# Fitting an antibody to a charged face of a GGDEF domain

The target is a GGDEF domain-containing protein from Bacillus sp. AFS040349. Its site mixes acidic, basic and hydrophobic side chains across helices and loops. A binder must cover nonpolar surface while compensating polar groups for the water they lose.

Target sequence: MKMRKSKVRSMEMALMYLDIDSFKQVNDTFGHAGGDAILIEFSRRIQNSIRNKDIVCRLSGDEFVIIVSIPSDEEVVQKIASQIQVELKQPILFEHHQIRITASIGISIYNDVELTSEELIKRADNALYEVKENGKNDVTFWCDSFVNK

Starting antibody Fv: VH: EVQLQESGPSLVKPSQTLSLTCSVTGDSVSRGSWSWIRKFPGNKLEYMGYINSLGGTIYHPSLKSRISITRDTSKNQYYLQLNSVTTEDTATYYCASVSGSVWGAGTTVTVSS VL: DIVLTQSPATLSVTPGDSVSLSCRASQSVKPWLHWYQQKSHESPRLLIKYVNERHSGIPSRFSGSGSGTDFTLSINSVETEDFGMYFCQQTDDTPYTFGGGTKLEIK

Structure prediction before any mutation:
């Protein structure tokens, strides 16, 4: 995904990569209709956790990205992430079933004009990888130490 | 500890440009997002705009044609410039972090002939 | 612009009373709603962020609540240092906006 260069270069943003934990198991248990219901409701809960100017996009399958237009206040991004996790504690209803899911979230911040879009994405993906390696159902910001693991 | 302090003229004539400085101590102006907010007589607050860590700006639409917020990282300062002022721009002007956790003491500017 | 309407405009109370201040938004802004206090001759002070999270150093007698468009700042047992102006602010969408304020004054 290529971002529009002229508008993005002057705008601080955060990139949040999200995976729905164990989504294959949902499909295996409840079929594709159940999986689709989870995706729709997951998207709705993300929409309720972000601001009007923030953007959520589905990348593929169970993967989502949120583009957060910020002042460079990490507290805003942390609040969005925590709100999503709180929303997910409520089960999702599908055909009289209460389906409980969690999500893993990796975050990178665009706060340096020299940071390329490729590196911003790589950082969010690395942070997401760290969450998955450390038990899923968590949120982390990218930091330099992730490169050495 | 982060501290903010406004400085500039207390009196500006109509049609002139209002120029204010915010001096930042305890943090780098290049690492944060910094705003200008004003309080009119009658206790109404207006969020005028802010400058982000990349130098990008967001302005209140009613001010967009005459406001400029800039920064000088070597002096650790950021600035408000408001062109073509009228008596309706008389207010107390505050610099503040965008989070609202740190505010300057404010400076009262009167626009009068 | 998102309009925030605060009520009442003025609230006269005796120290020790408990009070509630209202902020109503023209559209949903939860959780991007914050509360500030401004005493005479002081700059604004952040009290509550994100509807119900007290800012560091804010006494526990201050609390916030609300949903969707209706938000409340509560002060349990008002102290003499609490008199002044109170403003709500939304940061859901630019331009960020403030309410018109509620003046808390001694009866």

HC and LC denote the antibody's heavy and light chains, each numbered sequentially. All structures, gains, losses and neutral effects here are computed estimates, not measurements. Each mutant is compared with the parent sequence, the best design so far.

## HC CDR2 and the LC aromatics

If you try HC L54G, what predicted outcome would you anticipate?

Essentially no change. This CDR2 leucine lies against target E12, Y110, N111 and D112, whereas glycine only grazes R9 and S10. HC N52 also loses its hydrogen bond to the target S10 backbone, and LC Y50 its contact with target E75. The leucine's packing appears dispensable, though the parent sequence stays.

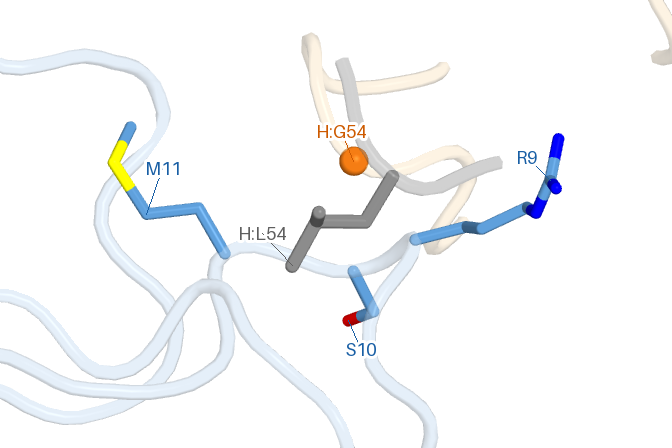
HC L54G near target R9, S10 and M11, with the old binder overlaid on the new pose; close-ups show old side chains in gray, new ones in orange and target residues in blue. Dashes in these pictures mark polar contacts in a single prediction; the text goes by what most predictions agree on, which may be fewer bonds.

Does LC W32E leave the predicted affinity intact?

No, it drops sharply, and the mutant cannot be placed reliably on the target. The CDR1 tryptophan covers target R51, V76, K79 and I80. Glutamate might seem suited to the two basic residues, but it probably cannot replace a broad ring over valine and isoleucine.

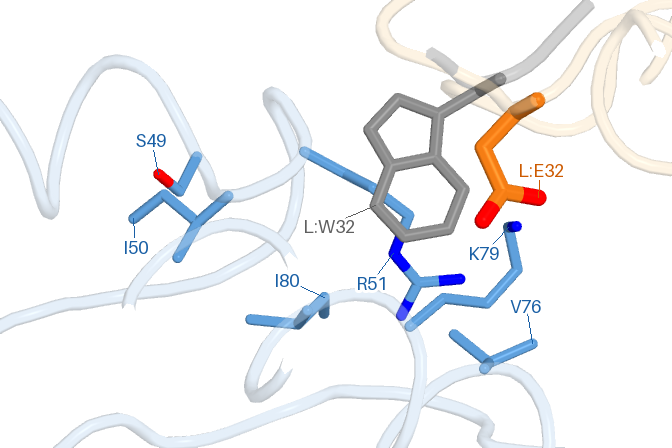
LC W32E with target S49, I50, R51, V76, K79 and I80.

Should you expect LC Y50T to preserve modelled binding or change it?

Change it, much for the worse, with no dependable pose. The CDR2 tyrosine rests on E75 and K79 of a target helix. Threonine keeps a hydroxyl but is likely too short to span their side chains.

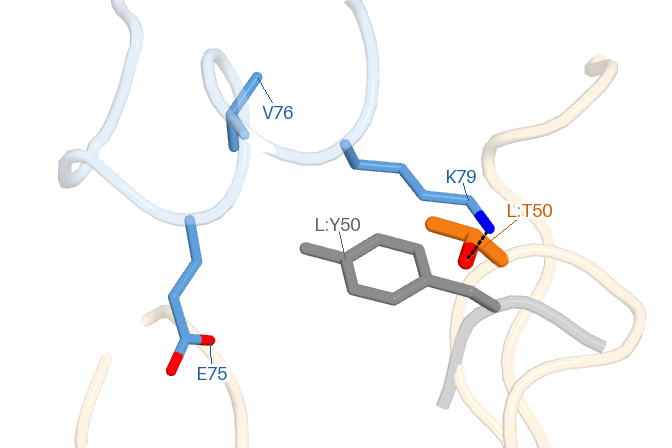
LC Y50T with target E75, V76 and K79.

Is the LC Y50H mutant predicted to bind less well than the parent sequence?

Yes, far less well, and its placement is uncertain. Histidine is aromatic, but smaller and more polar than tyrosine. Both substitutions suggest that target E75 and K79 suit the reach and surface of the larger ring.

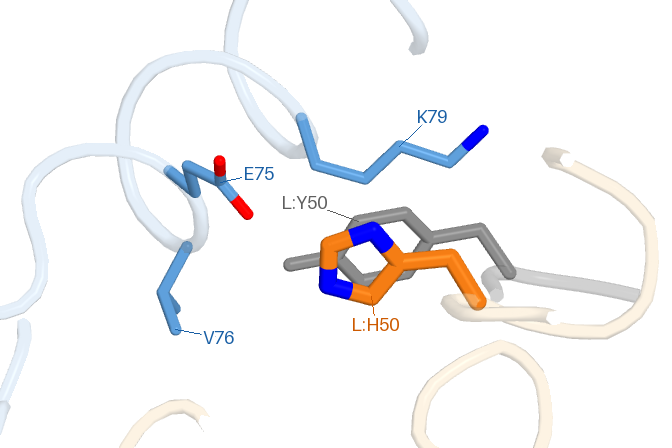
LC Y50H with target E75, V76 and K79.

What would you anticipate for computed binding with HC L54N?

A steep decline, with no trustworthy pose. Since glycine is tolerated, losing leucine's contacts around target Y110 does not explain it. An amide may be costly to bury there without suitable hydrogen-bond partners.

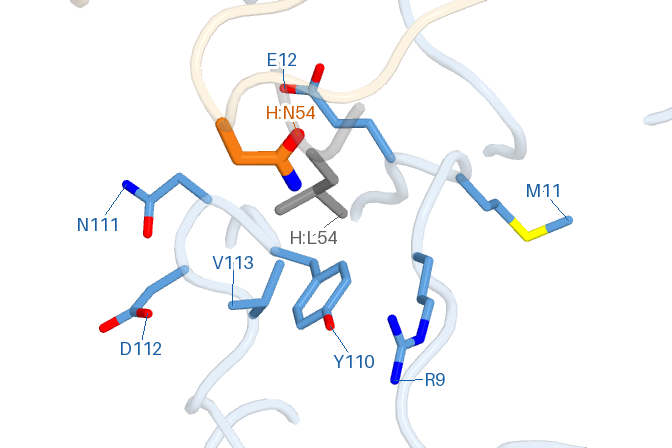
HC L54N with target R9, M11, E12, Y110, N111, D112 and V113.

## LC CDR3 and the HC loops

Does predicted affinity hold up with LC D93S?

No, it falls a long way, and no reliable complex emerges. The CDR3 aspartate hydrogen-bonds to target N52 and lies against both N52 and K53. Serine is shorter and uncharged, so it probably complements this polar, basic loop poorly.

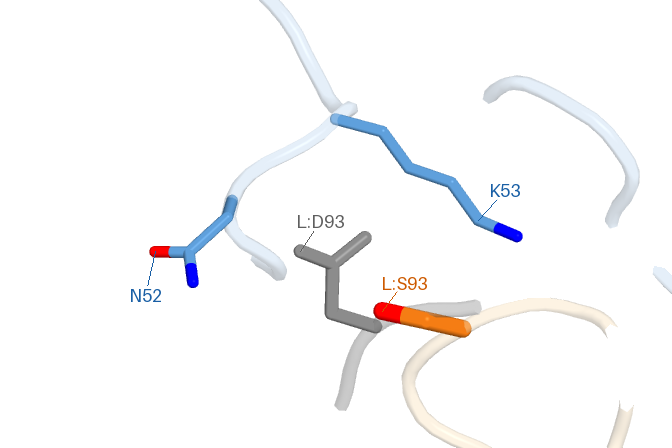
LC D93S with target N52 and K53.

Should HC G32Q alter modelled binding or leave it intact?

Leave it about intact. Neither residue at this CDR1 position makes a lasting target contact. A salt bridge appears between LC D93 and target K53, but without a clear overall benefit, and the substitution is not kept.

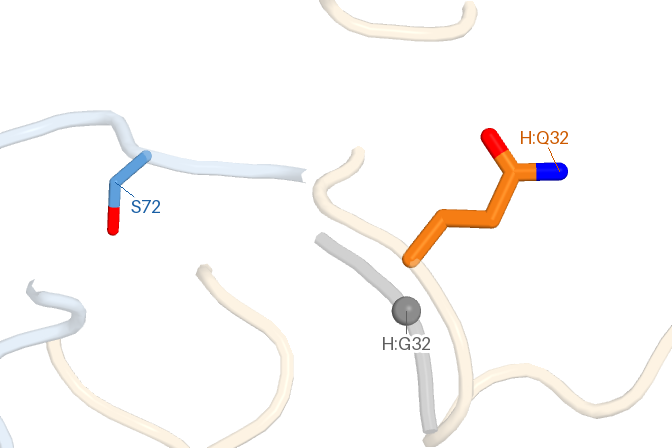
HC G32Q with target S72.

Is HC Y50R expected to bind less well than the parent sequence?

No, it is predicted to bind better and becomes the parent sequence. The CDR2 tyrosine has no stable target contact, while arginine forms salt bridges with target E12 and D73. A long cation plausibly suits these acidic loops.

The pose also shifts, so the bridges may not explain everything. HC N52 trades its hydrogen bond to the target S10 backbone for one to E12, which HC S53 and L54 release. HC I58 meets target P71, and the LC S28 backbone hydrogen-bonds to target N52.

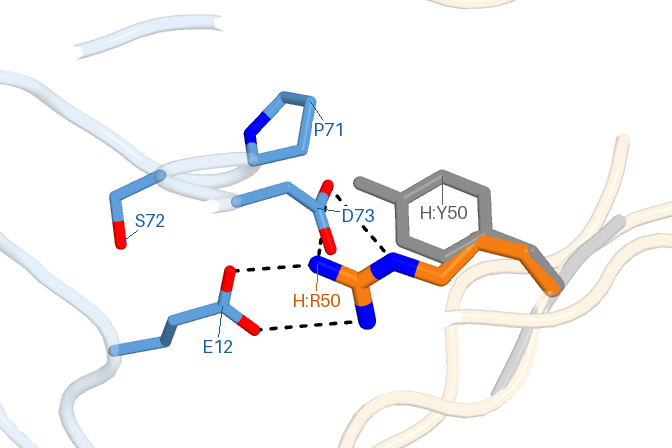
HC Y50R with target E12, P71, S72 and D73, the old binder overlaid on the new pose.

If you now try HC N52R, what should the prediction be?

A large decline, without a credible pose. This CDR2 asparagine hydrogen-bonds to target E12, which HC R50 already engages. A second arginine may crowd that space or repel the first.

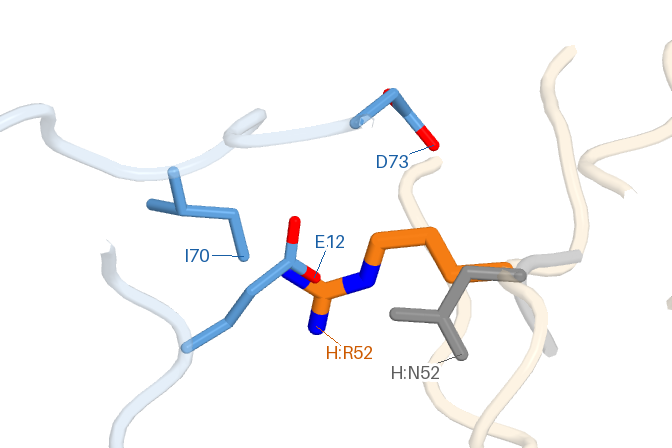
HC N52R with target E12, I70 and D73, the mutant overlaid on the earlier pose.

## The LC loops and the edge of HC CDR2

Does LC E53M preserve the computed affinity?

No, it drops heavily, and the pose becomes unreliable. The CDR2 glutamate forms a salt bridge with target K79. Methionine has comparable length but no charge, suggesting that the ion pair matters.

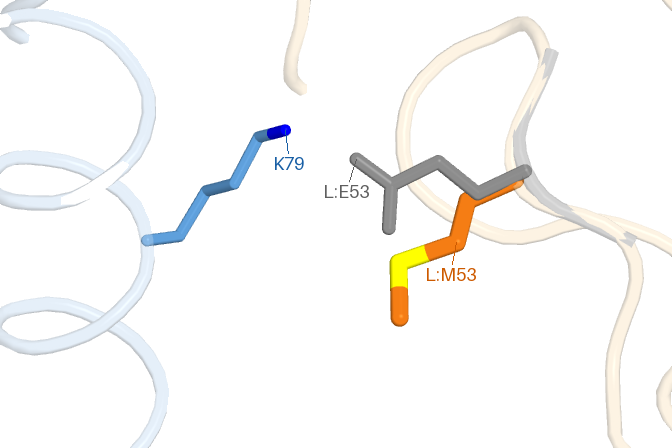
LC E53M with target K79, the mutant overlaid on the earlier pose.

Should you expect LC D92N to change modelled binding?

Yes, for the better, and it joins HC R50 in the parent sequence. The CDR3 aspartate touches target R51 and hydrogen-bonds to the side chain and backbone of target N52. Asparagine gives up the R51 contact, keeps both bonds and adds one between the two backbones. An amide can donate as well as accept hydrogen bonds, which may suit this loop.

Elsewhere, LC Q27 bonds to target N52, LC K49 pairs with target E75, and HC N52 settles against target E12. HC I58 leaves target P71, and HC R50 loses both salt bridges, so these seem not to be essential.

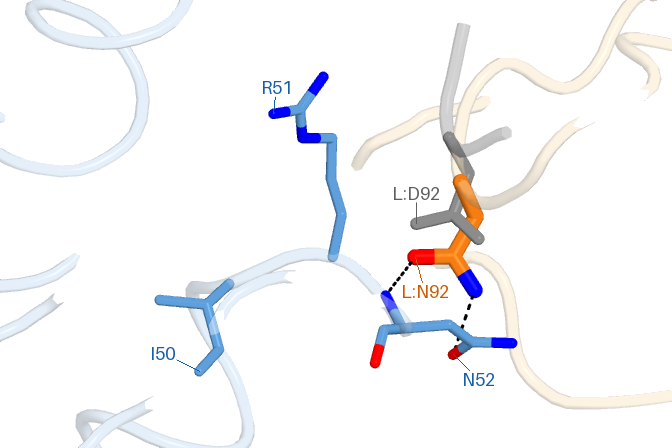
LC D92N with target I50, R51 and N52.

Is the HC L54I mutant predicted to bind less well?

No, about as well, and leucine stays. Leucine now touches target E12, Y110 and N111. Isoleucine keeps only Y110, while HC S33 gains a hydrogen bond to the target S72 backbone. As with glycine, exact packing here seems unimportant.

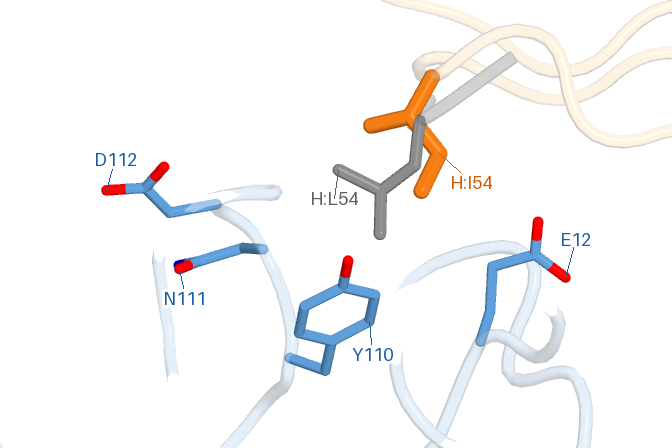
HC L54I with target E12, Y110, N111 and D112.

What predicted outcome would you anticipate from LC D93L?

A severe decline, with no convincing pose. The aspartate now has a salt bridge with target K53 as well as its hydrogen bond to target N52, and leucine can make neither. Taken with serine, this points to a need for the carboxylate.

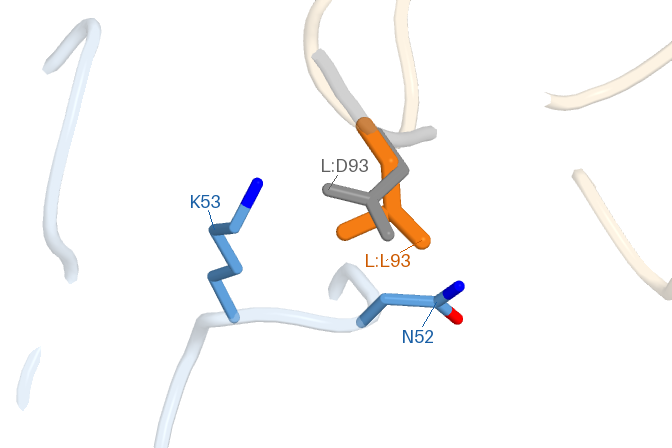
LC D93L with target N52 and K53, the mutant overlaid on the earlier pose.

Does LC P31F leave predicted affinity unchanged?

No, it increases, and the substitution enters the parent sequence. The CDR1 proline touches only target K79, whereas phenylalanine extends across S49, K79 and Q83. The larger ring probably helps by covering more helical surface. LC K30 also reaches target N48, while LC W32 leaves target K79 and LC Q27 loses its bond to target N52.

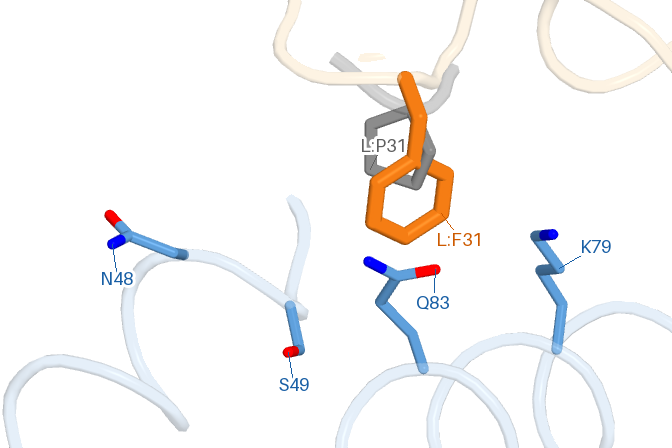
LC P31F with target N48, S49, K79 and Q83.

Should LC N92L preserve modelled binding or change it?

Change it, for the worse. Leucine lies against target R51 and N52, but the asparagine's hydrogen bonds vanish, as does the salt bridge from LC D93 to target K53. HC S33 and V98 gain contact with target S72. Packing apparently cannot replace the polar network, and asparagine stays.

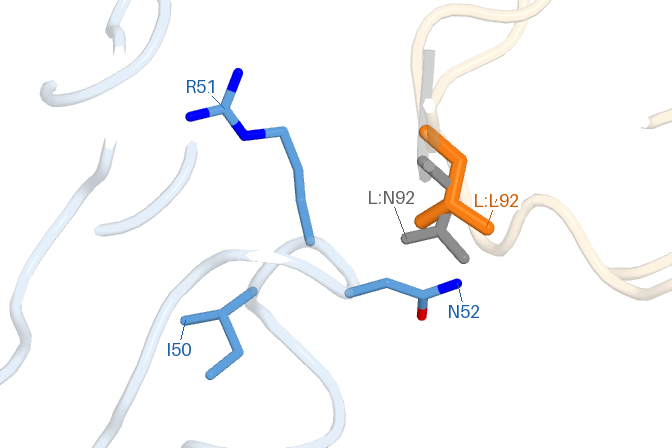
LC N92L with target I50, R51 and N52.

## What this target wants

The best design carries HC Y50R + LC D92N + LC P31F. It is predicted to bind far better than the starting antibody, with a confidently modelled interface.

Final sequence: VH: EVQLQESGPSLVKPSQTLSLTCSVTGDSVSRGSWSWIRKFPGNKLEYMGRINSLGGTIYHPSLKSRISITRDTSKNQYYLQLNSVTTEDTATYYCASVSGSVWGAGTTVTVSS VL: DIVLTQSPATLSVTPGDSVSLSCRASQSVKFWLHWYQQKSHESPRLLIKYVNERHSGIPSRFSGSGSGTDFTLSINSVETEDFGMYFCQQTNDTPYTFGGGTKLEIK

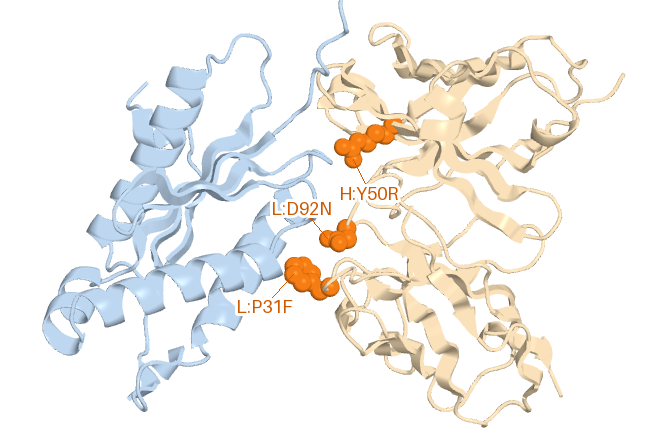
The final complex, with the target in pale blue, the binder in pale orange and side chains that differ from the start as orange spheres.

The predictions favor large LC aromatics over the target helices: F31 across S49, K79 and Q83, W32 on I50, R51, V76 and I80, and Y50 on E75 and K79. Complementary charges flank them, with LC E53 pairing with target K79 and the untested LC K49 with target E75.

At the target's N52 and K53 loop, they favor a hydrogen-bonding amide at LC 92 and a carboxylate at LC 93. Arginine is preferred to tyrosine at HC 50, although it ends up resting on target I70 and P71 without its earlier salt bridges. HC 54 accepts leucine, isoleucine or glycine, and HC 32 accepts glutamine.

The models argue against smaller, more polar replacements for LC W32 or Y50, removing the charge at LC 53 or 93, leucine at LC 92, asparagine at HC 54, and a second arginine at HC 52.